Target, the flagellar basal body rod protein FlgB from Stenotrophomonas: MEASTLDAVRLSMGLQQMRAELASSNIARAGAPGLRAHTLDFSRLEGLLTAYGEGRASAADLQQGLAELRALSPREGSTEASALGLDAQVAEMASASMNYQTLGDALSRQFSLMRLAVTGRS

Starting design, a 63-residue minibinder with three helices: LKGMSTAEILIYLLERSDVSGMSVEELYTKAENIHDLAEDLGAETVKQEAIEGMEAVKAKIAE

Predicted complex (target, then binder):
Amino acid sequence: MEASTLDAVRLSMGLQQMRAELASSNIARAGAPGLRAHTLDFSRLEGLLTAYGEGRASAADLQQGLAELRALSPREGSTEASALGLDAQVAEMASASMNYQTLGDALSRQFSLMRLAVTGRS
Amino acid sequence: LKGMSTAEILIYLLERSDVSGMSVEELYTKAENIHDLAEDLGAETVKQEAIEGMEAVKAKIAE
Repeated sequence: MEASTLDAVRLSMGLQQMRAELASSNIARAGAPGLRAHTLDFSRLEGLLTAYGEGRASAADLQQGLAELRALSPREGSTEASALGLDAQVAEMASASMNYQTLGDALSRQFSLMRLAVTGRS
Repeated sequence: LKGMSTAEILIYLLERSDVSGMSVEELYTKAENIHDLAEDLGAETVKQEAIEGMEAVKAKIAE
């Protein structure tokens, strides 16, 4: 459980990192005339994480998802970056960053518990 | 678990693990796995804390 849970956390944090970077890149692109927005489709990986949290995905599914995440590359879309809603891109970036940080904070709390458990073994 | 976001579900699952029942080898392996995760993602704060956790386990083993 713990090993596959860490794989799911890795997948989620990596996915949120890419979401935030994509939104940030599109905000920057919106400042230049004629640049196209870049897109990524996260729906399969988000569905996999939901399935894992509901007990319907395996550790092997997570390993395949991690490989899929590493293979994702932004694609140039048909929409001009300036045509994206700036407020929507800022909200996307903030949401992704918050989810990333929340999971990171949870990992940090694991180390506080580990240090306590180690010192309690003396 | 209905009504929880994916992040909330993952935090719940992560925090259900009981580190007090783990062997020192299991604790080291968990810290090492989190270090590798943090290095892969560039999460420097988590990476540094993982290094400190691994050092604490190593120091306990050496006693």

The site on FlgB is mostly helical and spans three stretches: T5 to Q17, L49 to G53, and Y100 to V118 with the loop residues R121 and S122 just beyond. In this document, structures and effects on binding are inferred by computation, and none has been observed experimentally. Each variant is compared with the template, meaning the best design so far.

## Alanine 31

What does A31V, in the binder's second helix, do?

The modelled interface deteriorates sharply. A31 rests against target M114, whereas the valine variant cannot be placed reliably on FlgB. A branched side chain may need more room than this spot offers.

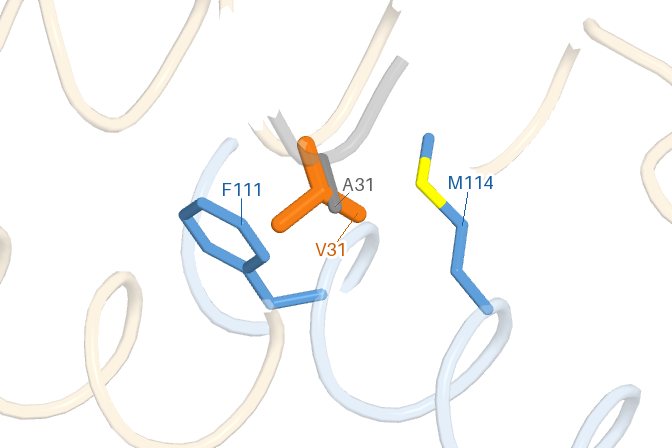
A31V beside target F111 and M114, with the old side chain gray, the new one orange and target residues blue. These views use one predicted model apiece and draw its polar contacts as dashes; the text follows the consensus of the predictions, so the two can differ.

## Leucine 10

How does L10F, in helix 1, fare?

It is predicted to bind worse. L10 nestles among target A8, V9 and Y52, and with phenylalanine the binding mode becomes uncertain. A rigid ring probably fits between these target segments less well than leucine.

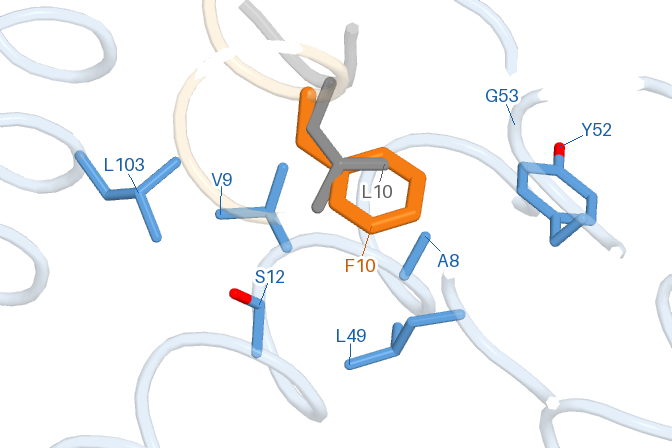
L10F among target residues including A8, V9 and Y52.

## Isoleucine 11

What follows from I11L, a swap of isomers in helix 1?

The variant underperforms badly in silico. I11 lies against target L103 and A106, but no dependable complex emerges with leucine. Since size is unchanged, the position of the branch seems to matter.

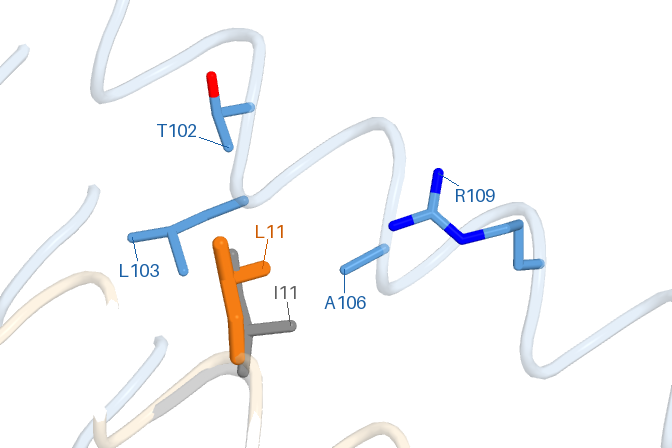
I11L with target T102, L103, A106 and R109.

## Leucine 13

What is the effect of shortening a helix 1 side chain with L13V?

It is predicted to diminish binding greatly. L13 leans on target Y52, and valine may be too short to do so, besides being less suited to a helix. The variant's placement is too uncertain to tell these explanations apart.

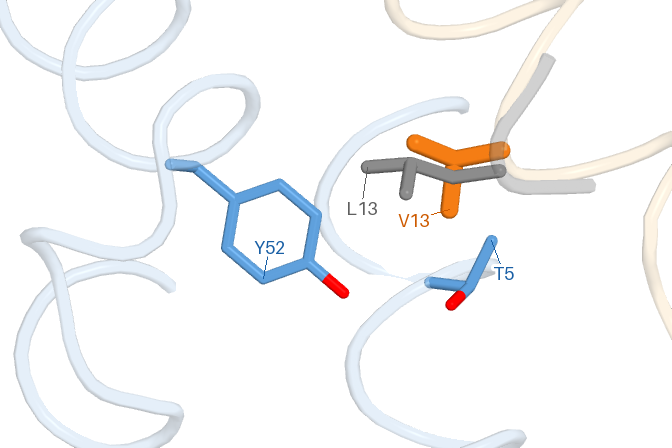
L13V near target T5 and Y52.

## Valine 46

How does the interface respond to V46F in helix 3?

It deteriorates in the model. V46 sits against target G104 and L107, while the variant finds no convincing arrangement. Glycine lets a neighbouring helix come close, which plausibly leaves space for valine but not for a ring.

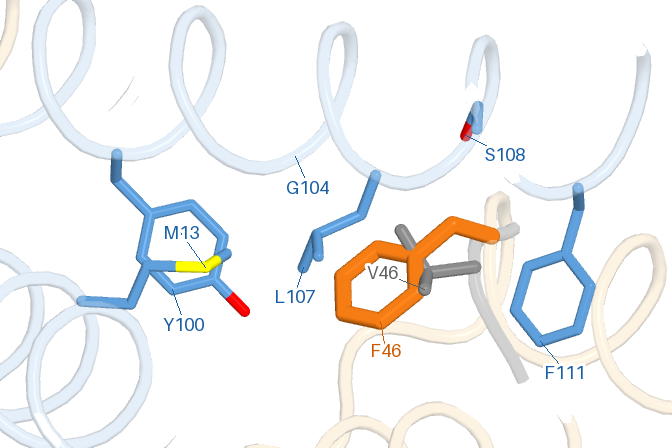
V46F among target residues including Y100, G104 and L107.

## Aspartate 40

What happens when D40G removes a side chain from helix 2?

Predicted binding is worse, and the binder's position becomes unclear. D40 only grazes target R10, so contacts explain little. Losing a negative charge near arginine could contribute, as could glycine's tendency to loosen helices.

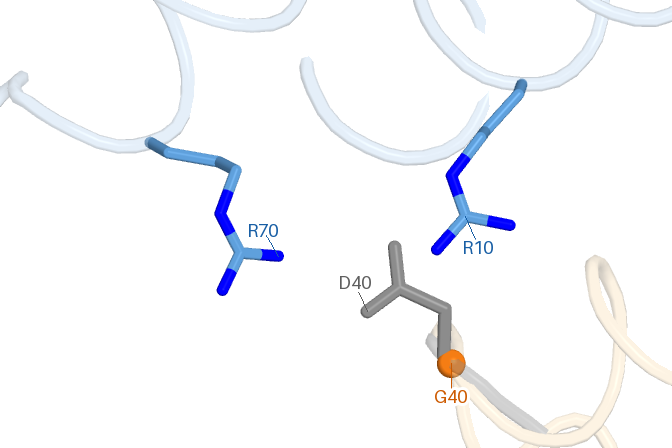
D40G with target R10 and R70.

## Leucine 37

How does L37Y, also in helix 2, compare with the template?

It underperforms by a wide margin in silico. L37 fits against target R10 and L107, and the tyrosine variant yields no trustworthy complex. A larger ring with a polar hydroxyl is probably hard to bury between these target helices.

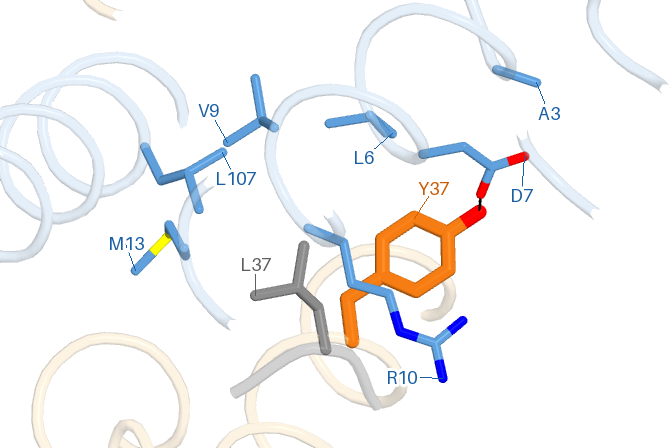
L37Y among target residues including L6, V9, R10 and L107.

## Leucine 14

What comes of putting an amide in helix 1 with L14Q?

The variant is predicted to bind far worse. L14 is surrounded by target T5, A106, L107 and Q110, whereas the contacts of glutamine cannot be assigned with confidence. Burying an amide without enough hydrogen-bond partners is a likely cost. The starting design is still the template.

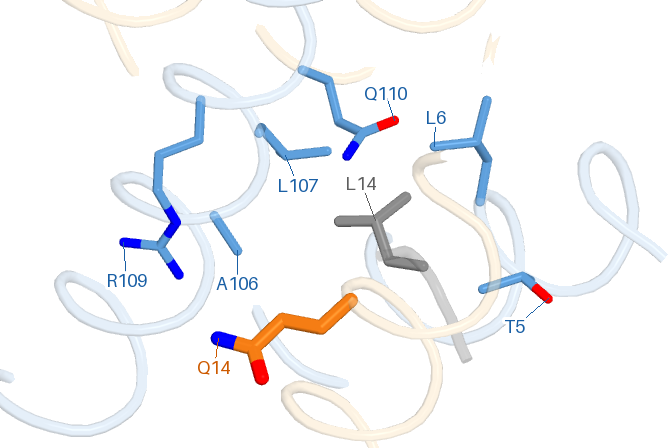
L14Q, laid onto the earlier design's pose, near target T5, A106, L107 and Q110.

## Leucine 41

What does the smaller side chain of L41V do at the end of helix 2?

The modelled interface improves, and this variant becomes the template. L41 touches target M13 and makes a backbone hydrogen bond to Q17. V41 keeps both, adds packing against target R10 and Y100, and forms a backbone hydrogen bond to Y100. Binder L37 also gains contact with target L6 and V9, suggesting that the compact valine lets this end of the helix settle closer.

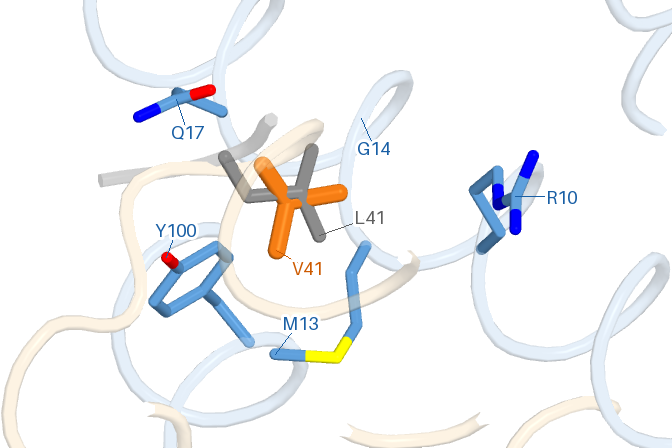
L41V with target R10, M13, G14, Q17 and Y100.

## Alanine 56

How does lengthening a helix 3 side chain with A56L turn out?

It is predicted to boost binding substantially. Alanine hardly reaches target V118, while leucine lies against both V118 and R115. The added nonpolar coverage appears to outweigh the loss of contact between binder K30 and target M114. The template now carries L41V and A56L.

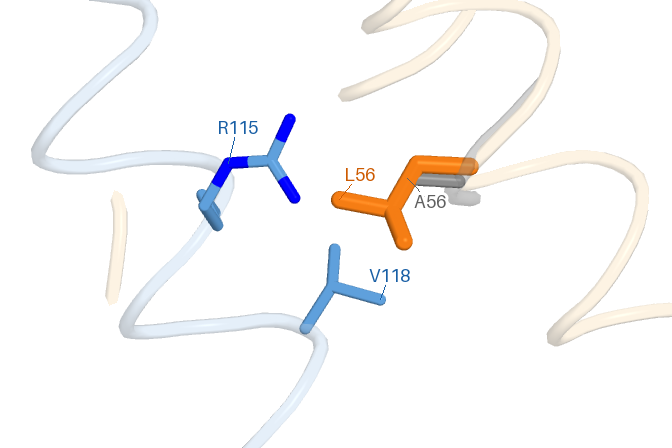
A56L beside target R115 and V118.

## Threonine 6

What is the result of T6Y in helix 1?

Predicted binding is about the same, so the template keeps threonine. T6 contacts target L49. Tyrosine retains that contact, rests on target E46 and hydrogen-bonds to Q16 and E46. Such bonds compete with water, which may be why the extra contacts bring no clear benefit.

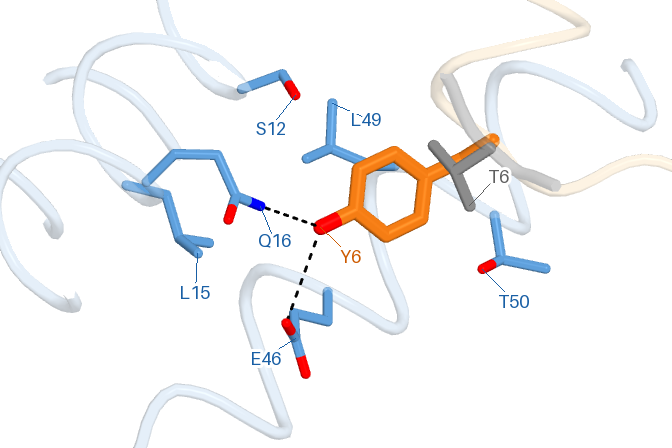
T6Y among target residues including Q16, E46 and L49.

## Leucine 1

How does L1N, at the binder's N-terminus, affect the design?

It performs on a par with the template in silico and is not kept. L1 merely brushes target G53, and asparagine has no lasting partner. Binder K60 also stops packing against target R121, evidently at little cost. The terminal leucine seems to contribute little.

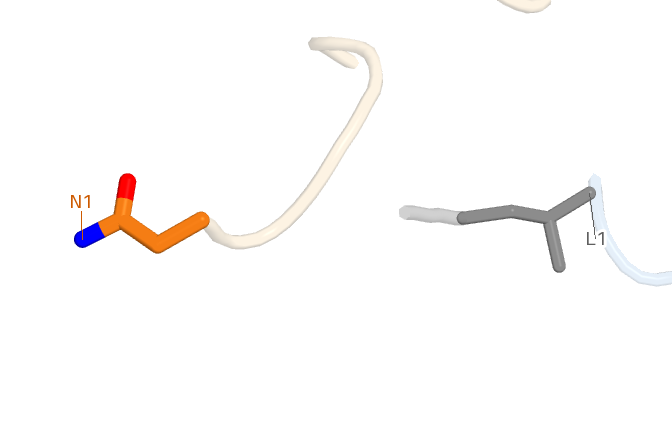
L1N, with the old binder laid onto the new pose and no target residue close enough to draw.

## Valine 24

What does V24L do near the start of helix 2?

The variant outperforms the template in silico, so V24L is carried forward with L41V and A56L. Valine only skims R121 in the target's terminal loop, whereas leucine packs against it. Arginine has a hydrocarbon stem that a longer nonpolar side chain can plausibly cover, and leucine's preference for helices may also help.

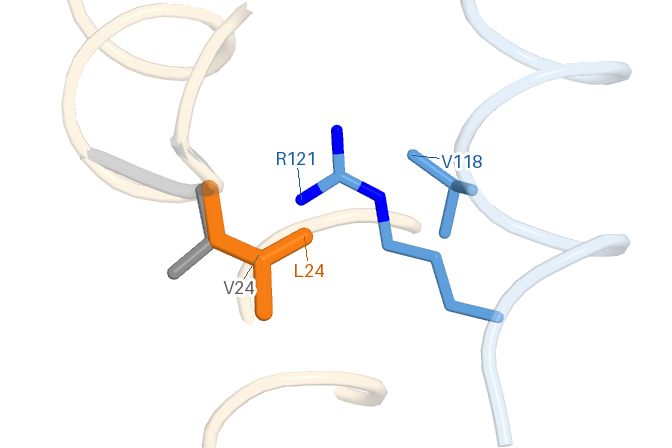
V24L next to target V118 and R121.

## Valine 19

What happens with V19W, in the loop between helices 1 and 2?

The mutation is predicted to diminish binding. In the template, V19 touches target L113 and M114. Tryptophan keeps these and adds packing and a hydrogen bond with target Q110, while binder L56 picks up target T119. However, binder K30 loses its own hydrogen bond and packing with Q110, and binder I34 parts from target L107. The large ring seems to displace interactions worth more than those it brings.

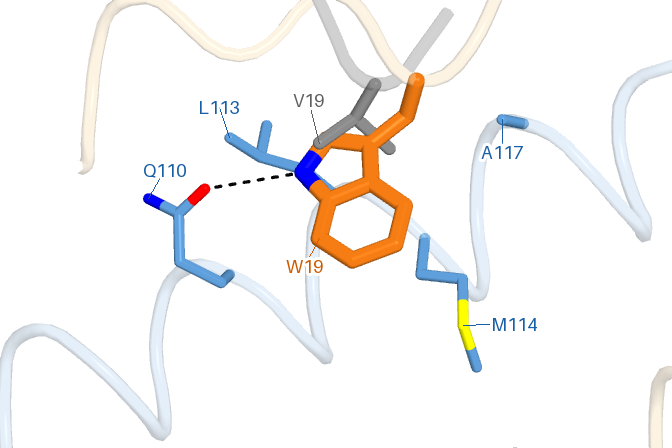
V19W with target Q110, L113, M114 and A117.

## Serine 23

What does a negative charge from S23D do in the same loop?

The modelled interface is essentially unchanged, and serine stays. Both residues make only glancing contact with target R121. Opposite charges can lie near each other without forming a useful salt bridge, as appears to happen here.

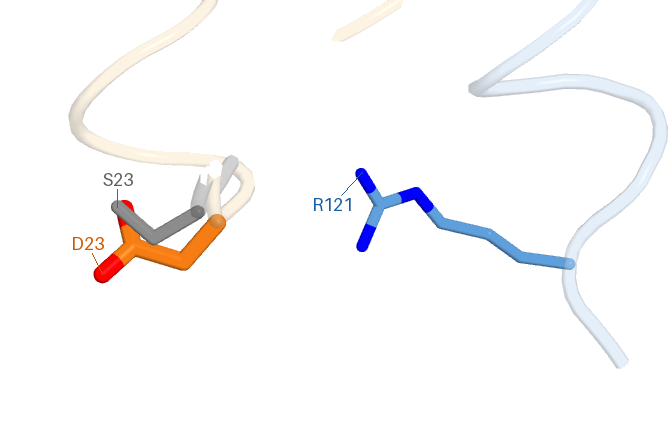
S23D near target R121.

## Threonine 29

How does T29E, in helix 2, fare?

It is predicted to bind about as well as the template and is not adopted. Neither threonine nor glutamate maintains contact with FlgB, which probably explains the indifference.

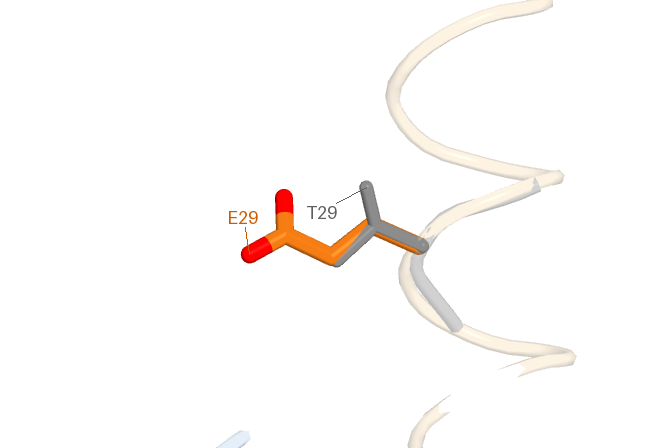
T29E, with no target residue near enough to be shown.

## Leucine 14 revisited

What follows when L14R places a positive charge in helix 1?

The modelled interface deteriorates severely. In the template, L14 lies against target A106, L107 and Q110. Arginine gives up this packing and ends up near the like charge of target R109. The binder shifts: its T6, I9 and L10 lose target L49, G53 and A8 respectively, while its N33 and V41 gain target L6 and R10. Repulsion may contribute, but neutral glutamine also does very poorly here, so the loss of a fitted nonpolar side chain is the likelier common cause.

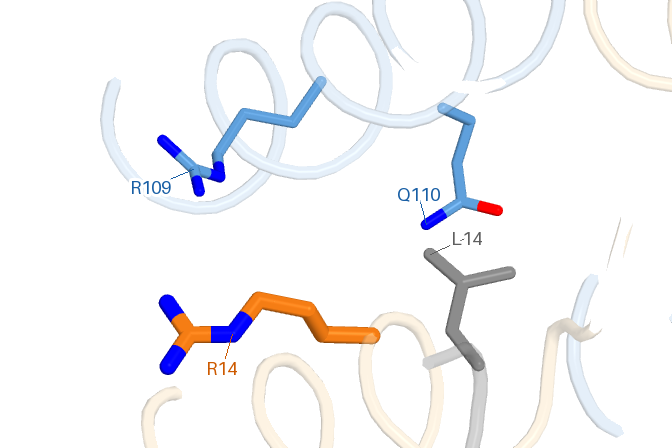
L14R near target R109 and Q110, with the old binder laid onto the new pose.

## The resulting design

The best design overall combines V24L, L41V and A56L. It is predicted to bind far better than the starting design, and its interface is modelled with confidence.

Its sequence: LKGMSTAEILIYLLERSDVSGMSLEELYTKAENIHDLAEDVGAETVKQEAIEGMELVKAKIAE

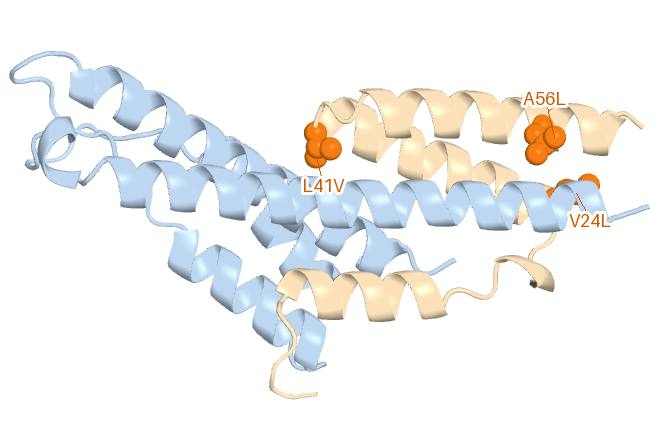
The final complex, with FlgB pale blue, the binder pale orange and the side chains changed by V24L, L41V and A56L as orange spheres.

## What FlgB wants from a binder

The predictions favor a closely fitted, largely aliphatic core. On binder helix 1, this means L10 and L13 against target Y52, with I11 and L14 on the target stretch from T102 to Q110. On the other helices, it means a small A31 against target M114, L37 between target R10 and L107, and a compact V46 over target G104. Binder L27, I34 and A50 add to this surface, and binder E15, K30 and E49 make polar links to target R109, Q110 and S108 respectively, although no variant tests these six positions directly.

Around the core, the predictions favor nonpolar side chains of the appropriate length: valine at binder position 41 beside target M13 and Y100, leucine at 24 against target R121, and above all leucine at 56 to reach target R115 and V118.

They argue against aromatic rings at binder positions 10, 19, 37 and 46, a polar or charged residue at 14, and glycine at 40. Even the conservative core mutations I11L, L13V and A31V carry large predicted costs, while the polar substitutions tried at positions 1, 6, 23 and 29 offer no clear computed gain.